# Mutating a minibinder against YuzD

The target was YuzD, a putative disulfide oxidoreductase from Bacillales; the sequence used may represent one domain of the protein.

Target sequence: MIVIKVYGAEKKCPSCVNLPSSRETAEWLEAAIQRKYPEDTPEVEHIDIEDRSSGKDPVAEKVRQEEYFYPLVTVNGTVVAEGNPRLKVIYKEIDKTKEYRSDTTAK

Starting minibinder, 85 residues: SEEEREARERLYALADRLAERYEADPSPEMAPVYANMAGQLIDRFSRRLGGISKAEALAEIAENRRRRGLPLPRFFAEIEAELAQ

The predicted pose of the binder on its target:
Amino acid sequence: MIVIKVYGAEKKCPSCVNLPSSRETAEWLEAAIQRKYPEDTPEVEHIDIEDRSSGKDPVAEKVRQEEYFYPLVTVNGTVVAEGNPRLKVIYKEIDKTKEYRSDTTAK
Amino acid sequence: SEEEREARERLYALADRLAERYEADPSPEMAPVYANMAGQLIDRFSRRLGGISKAEALAEIAENRRRRGLPLPRFFAEIEAELAQ
Repeated sequence: MIVIKVYGAEKKCPSCVNLPSSRETAEWLEAAIQRKYPEDTPEVEHIDIEDRSSGKDPVAEKVRQEEYFYPLVTVNGTVVAEGNPRLKVIYKEIDKTKEYRSDTTAK
Repeated sequence: SEEEREARERLYALADRLAERYEADPSPEMAPVYANMAGQLIDRFSRRLGGISKAEALAEIAENRRRRGLPLPRFFAEIEAELAQ
């Protein structure tokens, strides 16, 4: 199963004025991915880095510790976007992951 | 404090990465992306350093880069102008 995670703060940062929140980014991305992959649709999950439930996610910790800007997007743990997710890059990683999984099941 | 110093080092490194992103793609359509990243940086500075002002946070970043002989990317001036509005 392909899982896409969008990390960021659910609360808008006071100095951020013109871009969607990480939650809005996750919602937008989910809609685009559902349209692109209507069969075997990758799961999209928003991870609020400020929420206690994210505390065990090592990528959330890296964002909290100032290693990355957000929104940070991963495909099965591989970072594919930092700050401005681009569909082309995300689709390329999804396709690569499906291709890899297909090879595994063909044995 | 040691905790505060370590936070500054991480935040200065994040500012360096933002400057590198800008230098790699200075196109005008990317301006909102850089503004958002700068906003994240300013808020993190404020939180880590006891709520210093946005202007103080920008000044710290600029001074850190100046001390290291690094250029101050033009987007810092643009962000400063936006904060003054």

The site consisted mostly of target loops, including C13–L19 and the acidic and aromatic stretch E66–Y70, with E82–N84 alongside. The binder faced it with helices 1 and 2. All structures were computed, and every effect described came from a prediction model's interface score rather than a measurement. Mutations were always made in the binder, and each mutant was compared with the baseline, the best design up to that point.

## 1. L14→Y, V33→I, Q40→M

This mutant scored far below the baseline and could not be placed reliably on the target. L14 of helix 1 had rested against target E66, Y68 and F69. On helix 2, V33 had touched target N84, and Q40 had hydrogen-bonded to the target's Y70 backbone. Tyrosine may have been too bulky, and methionine could not make the same bond, but neither effect was isolated.

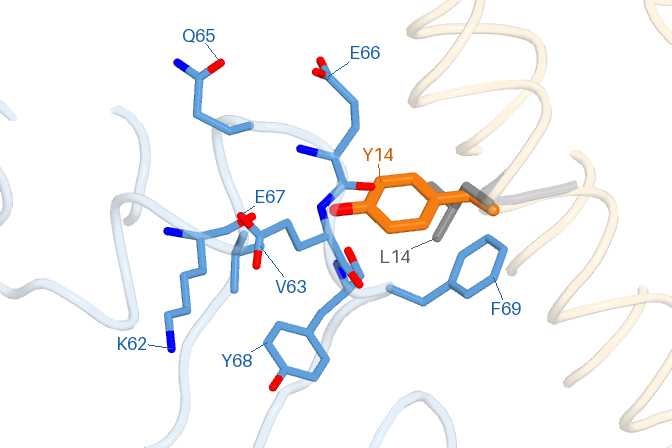
L14→Y laid onto the earlier pose near target E66, Y68 and F69, with the old side chain gray, the new one orange and target residues blue. In every panel, a dashed line is a polar contact in that particular model; the text counts only contacts that most of the models share.

## 2. L14→V, I42→A, D43→M

The calculation disfavored this set. The shorter V14 reached only target F69. On helix 2, M43 stayed against target C13 but lacked aspartate's hydrogen bond to S15, while position 42 had little contact to lose. Either main loss could have mattered.

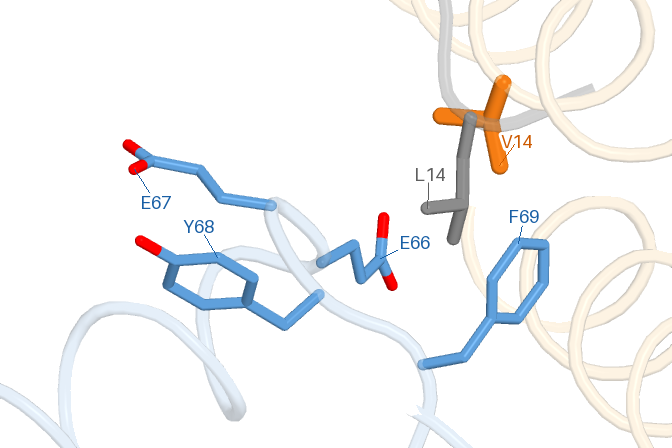
L14→V beside target E66, Y68 and F69.

## 3. R10→K, P32→A, F75→A

The mutant was predicted to bind more tightly and became the baseline. On helix 1, R10 had hydrogen-bonded to target Q65 and paired with E66; K10 formed a salt bridge with E67 instead. A32 on helix 2 kept proline's contact with target L19, and position 75 on helix 4 stayed off the interface. Binder L41 also gained contact with target F69, and D43 with the S15 backbone. No single mutation could be credited.

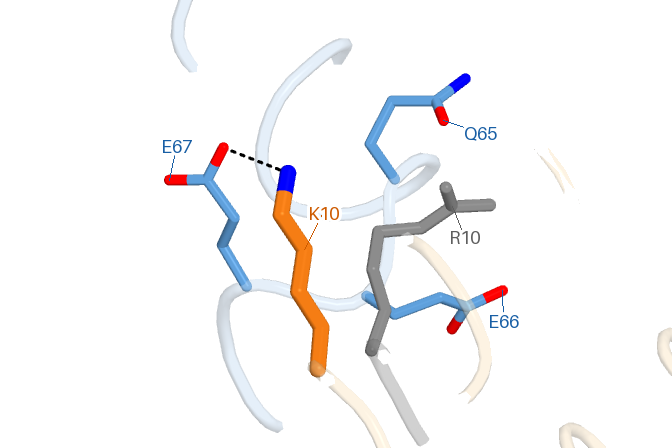
R10→K beside target Q65, E66 and E67.

## 4. E4→L

Leucine was superior by the score and was carried forward. Neither residue at this helix 1 position made lasting contact with the target, and a few contacts elsewhere disappeared, so the interface did not explain the gain.

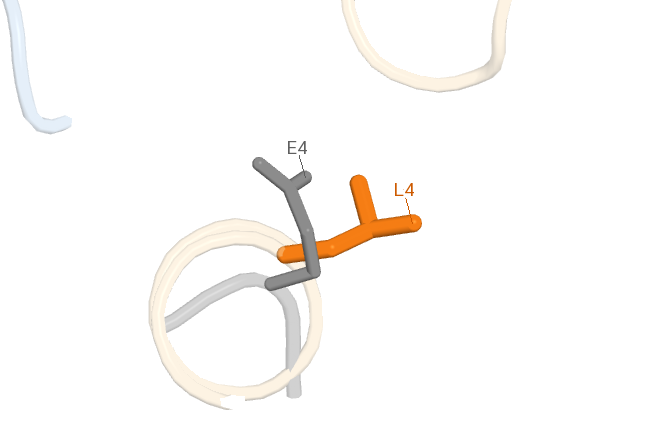
E4→L, with no target residue near enough to draw.

## 5. L14→Y, D43→E, R48→L

The combination was strongly disfavored, and the model found no dependable binding arrangement. D43 had fitted against target C13–S15, where a longer glutamate might sit poorly. Leucine could not reproduce the bonds from R48, on helix 2, to target E66 and the R64 backbone. Tyrosine at 14 was shared with mutant 1, making it a suspect.

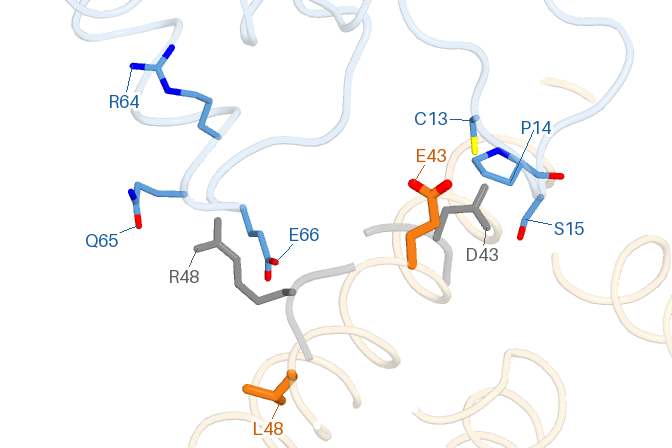
D43→E and R48→L near target C13–S15 and R64–E66.

## 6. A7→V, K10→R, V33→I

The mutant scored level with the baseline, which was kept. Arginine regained its hydrogen bonds to target Q65 in place of lysine's salt bridge with E67. Position 7 on helix 1 still only grazed target E66, and I33 met N84 as valine had. This suggested that V33→I was not the main problem in mutant 1.

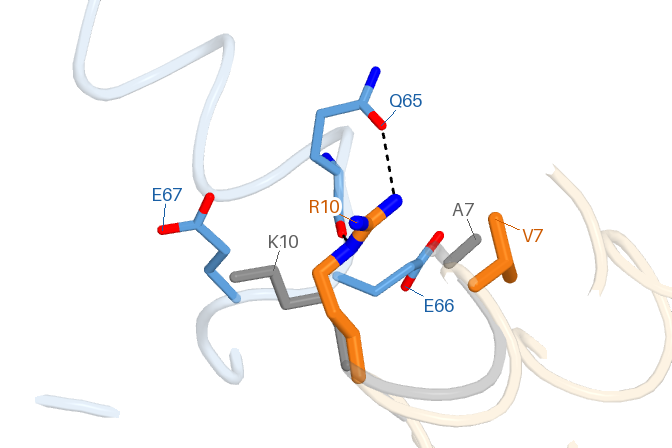
K10→R and A7→V near target Q65, E66 and E67.

## 7. K10→L, R48→L, K54→M

Binding was predicted to be weaker. L10 lost the salt bridge to target E67, and L48 no longer engaged R64 or E66. M54 on helix 3 settled against target S15. Replacing polar, charged groups with hydrocarbon beside the target's glutamates was a plausible cost.

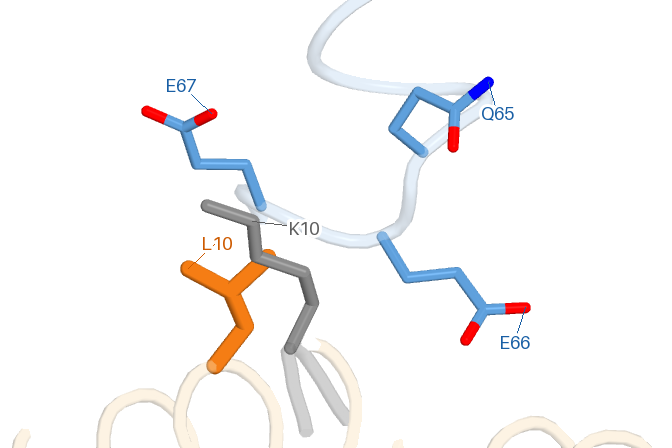
K10→L beside target Q65, E66 and E67.

## 8. F45→R

Arginine was inferior by the score. Position 45 on helix 2 did not engage the target in either form, although binder D43 lost its hydrogen bonds to target S15. The phenylalanine may have supported the binder's own fold, making the effect indirect.

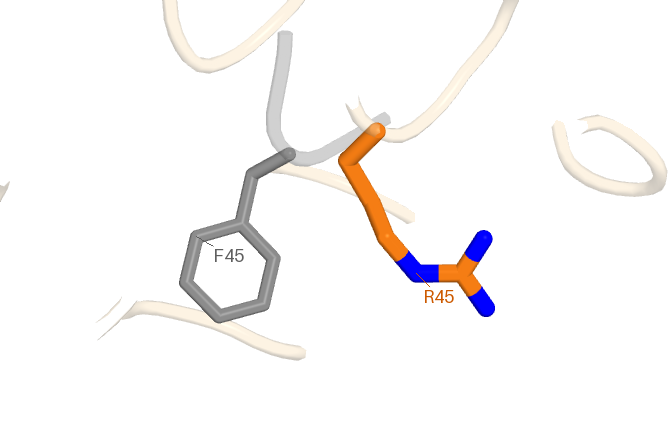
F45→R, with no target residue in drawing range.

## 9. L18→V

This mutant scored below the baseline. Both residues at this helix 1 position touched target F69, while binder R48 lost its bond to the target's R64 backbone. Valine, shorter and branched close to the backbone, probably fitted the aromatic ring less well.

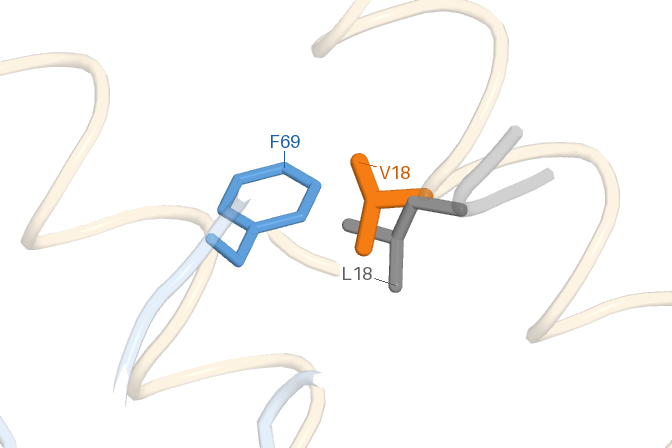
L18→V beside target F69.

## 10. K10→N

Predicted binding was essentially unchanged, and lysine stayed. Asparagine gave up the salt bridge but remained against target E66 and E67 and hydrogen-bonded to the Q65 backbone. Positive charge therefore seemed optional here, at least with another polar interaction available.

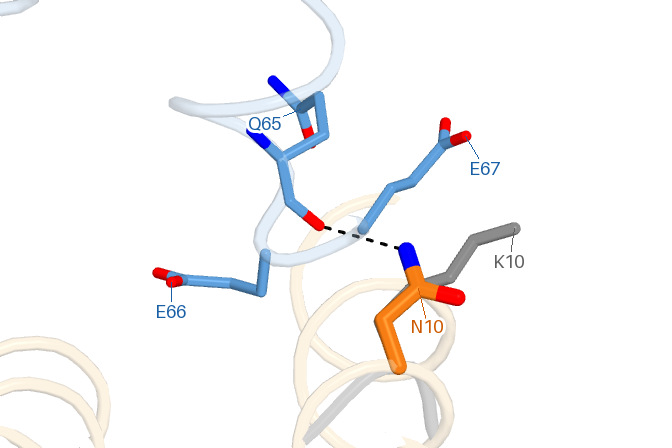
K10→N beside target Q65, E66 and E67.

## 11. L18→I

The calculation disfavored isoleucine. It still touched target F69, but binder L14 lost contact with target Y68, and K10 lost its salt bridge. Since isoleucine matches leucine in size and branches like valine, shape appeared to matter more than hydrophobicity alone.

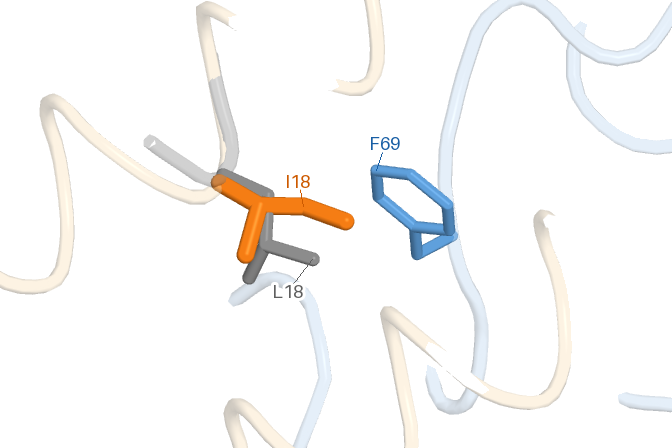
L18→I beside target F69.

## 12. L14→T, D43→W, R44→F

The mutant was predicted to bind much more weakly. T14 kept target F69 but lost Y68. W43 spread across target A9, C13, P14 and Y70, without the bonds to S15. On helix 2, F44 lay against target Y68–Y70, replacing arginine's E66 salt bridge and its hydrogen bonds to the V63 and Y68 backbones. The added aromatic contact evidently did not offset the combined changes.

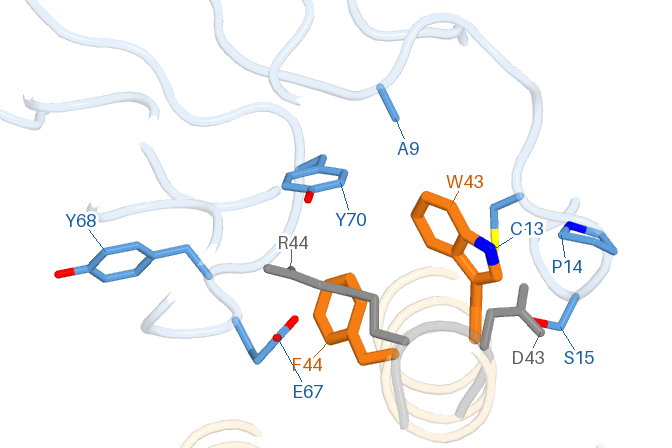
D43→W and R44→F among target C13–S15, Y68 and Y70.

## 13. L18→I, M37→V, Q40→I

This set was far inferior by the score, and its placement on the target was uncertain. M37 on helix 2 had reached target F69 and G83, which a short valine might struggle to do. Isoleucine at 40 could not supply glutamine's bond to target Y70. Both may have added to the known cost of L18→I.

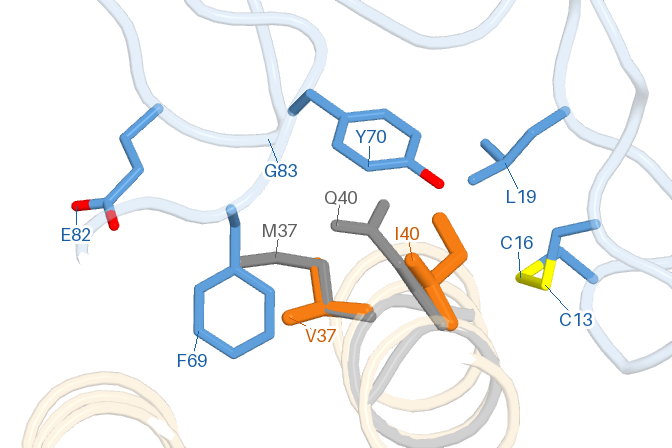
M37→V and Q40→I laid onto the earlier pose near target F69, Y70 and G83.

## 14. G39→T

The score hardly moved, and glycine was retained. Threonine on helix 2 made fuller contact with target S15 and C16, while binder D43 lost its hydrogen bonds to S15. The two effects may have cancelled, or those bonds may have contributed little.

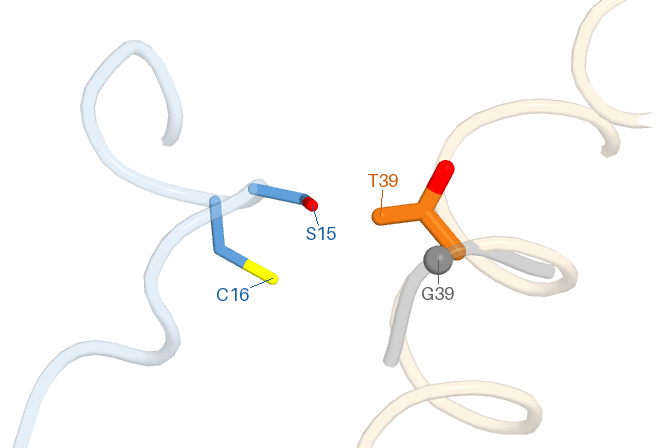
G39→T beside target S15 and C16.

## 15. L11→V, N36→E, M37→I

The mutant scored below the baseline. V11 on helix 1 kept its contact with target E66, and I37 kept F69 and G83. On helix 2, E36 stayed against target L19 but exchanged C16 for N18. Binder R44 also lost its salt bridge. These modest shifts identified no clear cause.

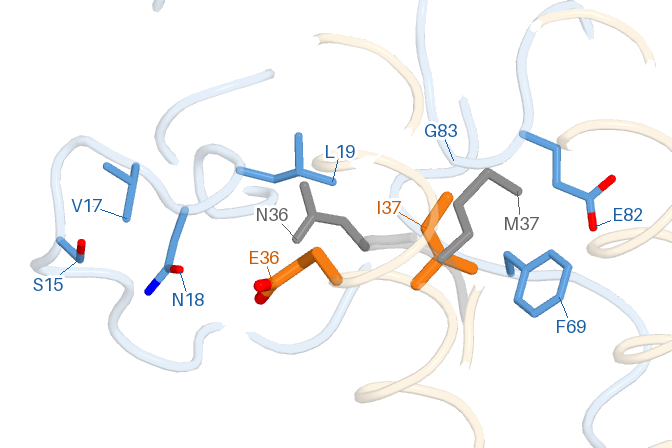
N36→E and M37→I near target N18, L19, F69 and G83.

## 16. L14→K, N36→Q, Q40→E

Predicted binding was much weaker. K14 gained a salt bridge with target E66 and a hydrogen bond to the Y68 backbone, but put a charge beside F69. Q36 lost target C16. E40 still touched target Y70 without hydrogen-bonding to it, consistent with the loss of glutamine's amide donor.

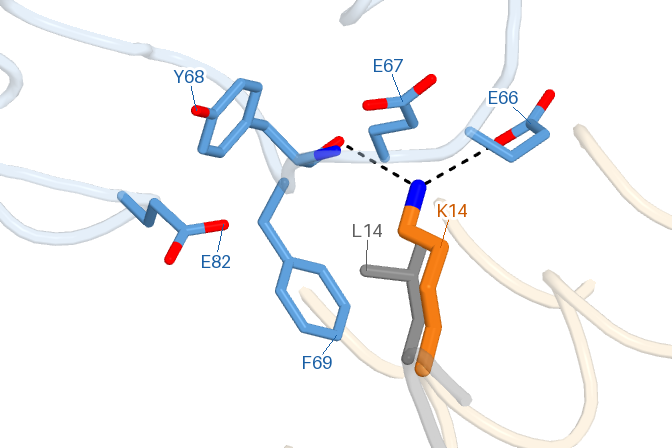
L14→K among target E66, Y68 and F69.

## 17. R44→A

Alanine scored about the same as arginine and was not adopted. It only touched target E66, giving up the salt bridge, the backbone hydrogen bonds and the Y70 contact. That network thus appeared dispensable, and its loss alone was unlikely to explain mutant 12.

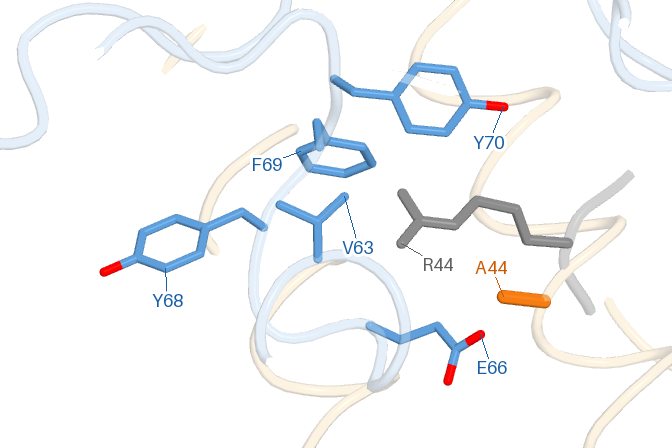
R44→A near target V63, E66, Y68 and Y70.

## 18. R21→M, E23→R, F76→M

The calculation favored this mutant, and it became the baseline. R21 on helix 1 had formed a salt bridge and a backbone hydrogen bond with target E82, whereas M21 only brushed E82 and F69. Positions 23 on helix 1 and 76 on helix 4 stayed clear of the target. Binder R44 gained closer contact with target E66, but the contacts did not account well for the improvement.

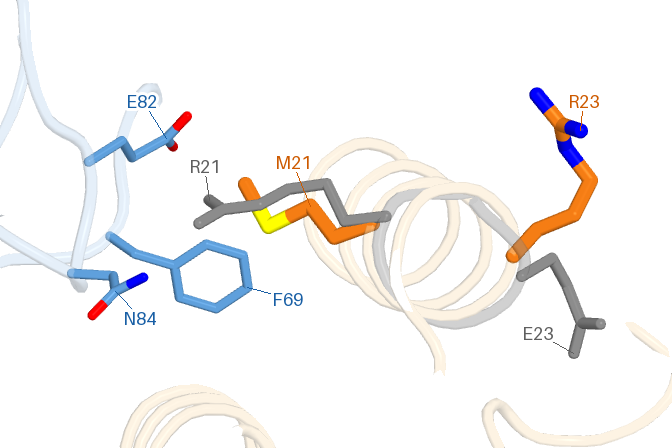
R21→M near target F69, E82 and N84.

## The resulting design

Mutant 18 was the best overall, carrying E4→L, R10→K, R21→M, E23→R, P32→A, F75→A and F76→M. It scored far above the starting design, and its interface was modelled with confidence.

Final sequence: SEELREAREKLYALADRLAEMYRADPSPEMAAVYANMAGQLIDRFSRRLGGISKAEALAEIAENRRRRGLPLPRAMAEIEAELAQ

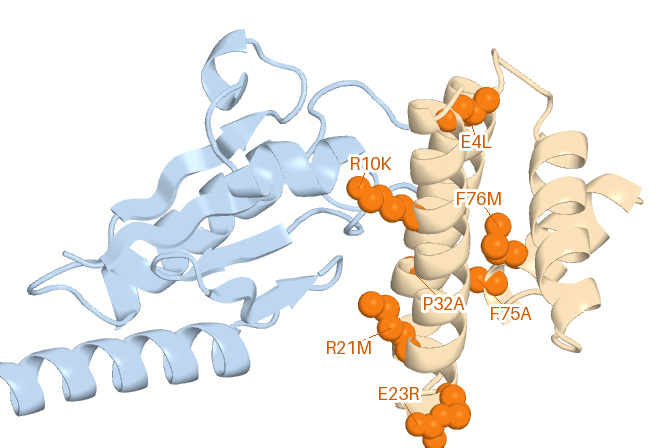
The final complex, with the target pale blue, the binder pale orange and side chains that differ from the start as orange spheres.

## What YuzD wants from a binder

The predictions favored hydrophobic cover for target F69, supplied by binder L14, L18, M37 and L41, with Q40 hydrogen-bonding to the adjacent Y70 backbone. The evidence was cleanest at 18, where leucine beat both valine and isoleucine. Every mutant altering 14, 37 or 40 scored lower, though always with other mutations present.

Around this center, the favored designs kept N36 and D43 against the target's C13–L19 loop and met its glutamates with K10, R17, R47 and R48. Position 10 also accepted arginine or asparagine, and neither R21 nor R44 proved essential.

The predictions argued against beta-branched residues at 18 and arginine in place of F45. More tentatively, they disfavored bulky, small or charged replacements at 14, loss of the amide at 40, larger residues at 43 and leucine at 48. Added contacts did not reliably raise the score, and every improvement included a mutation away from the interface.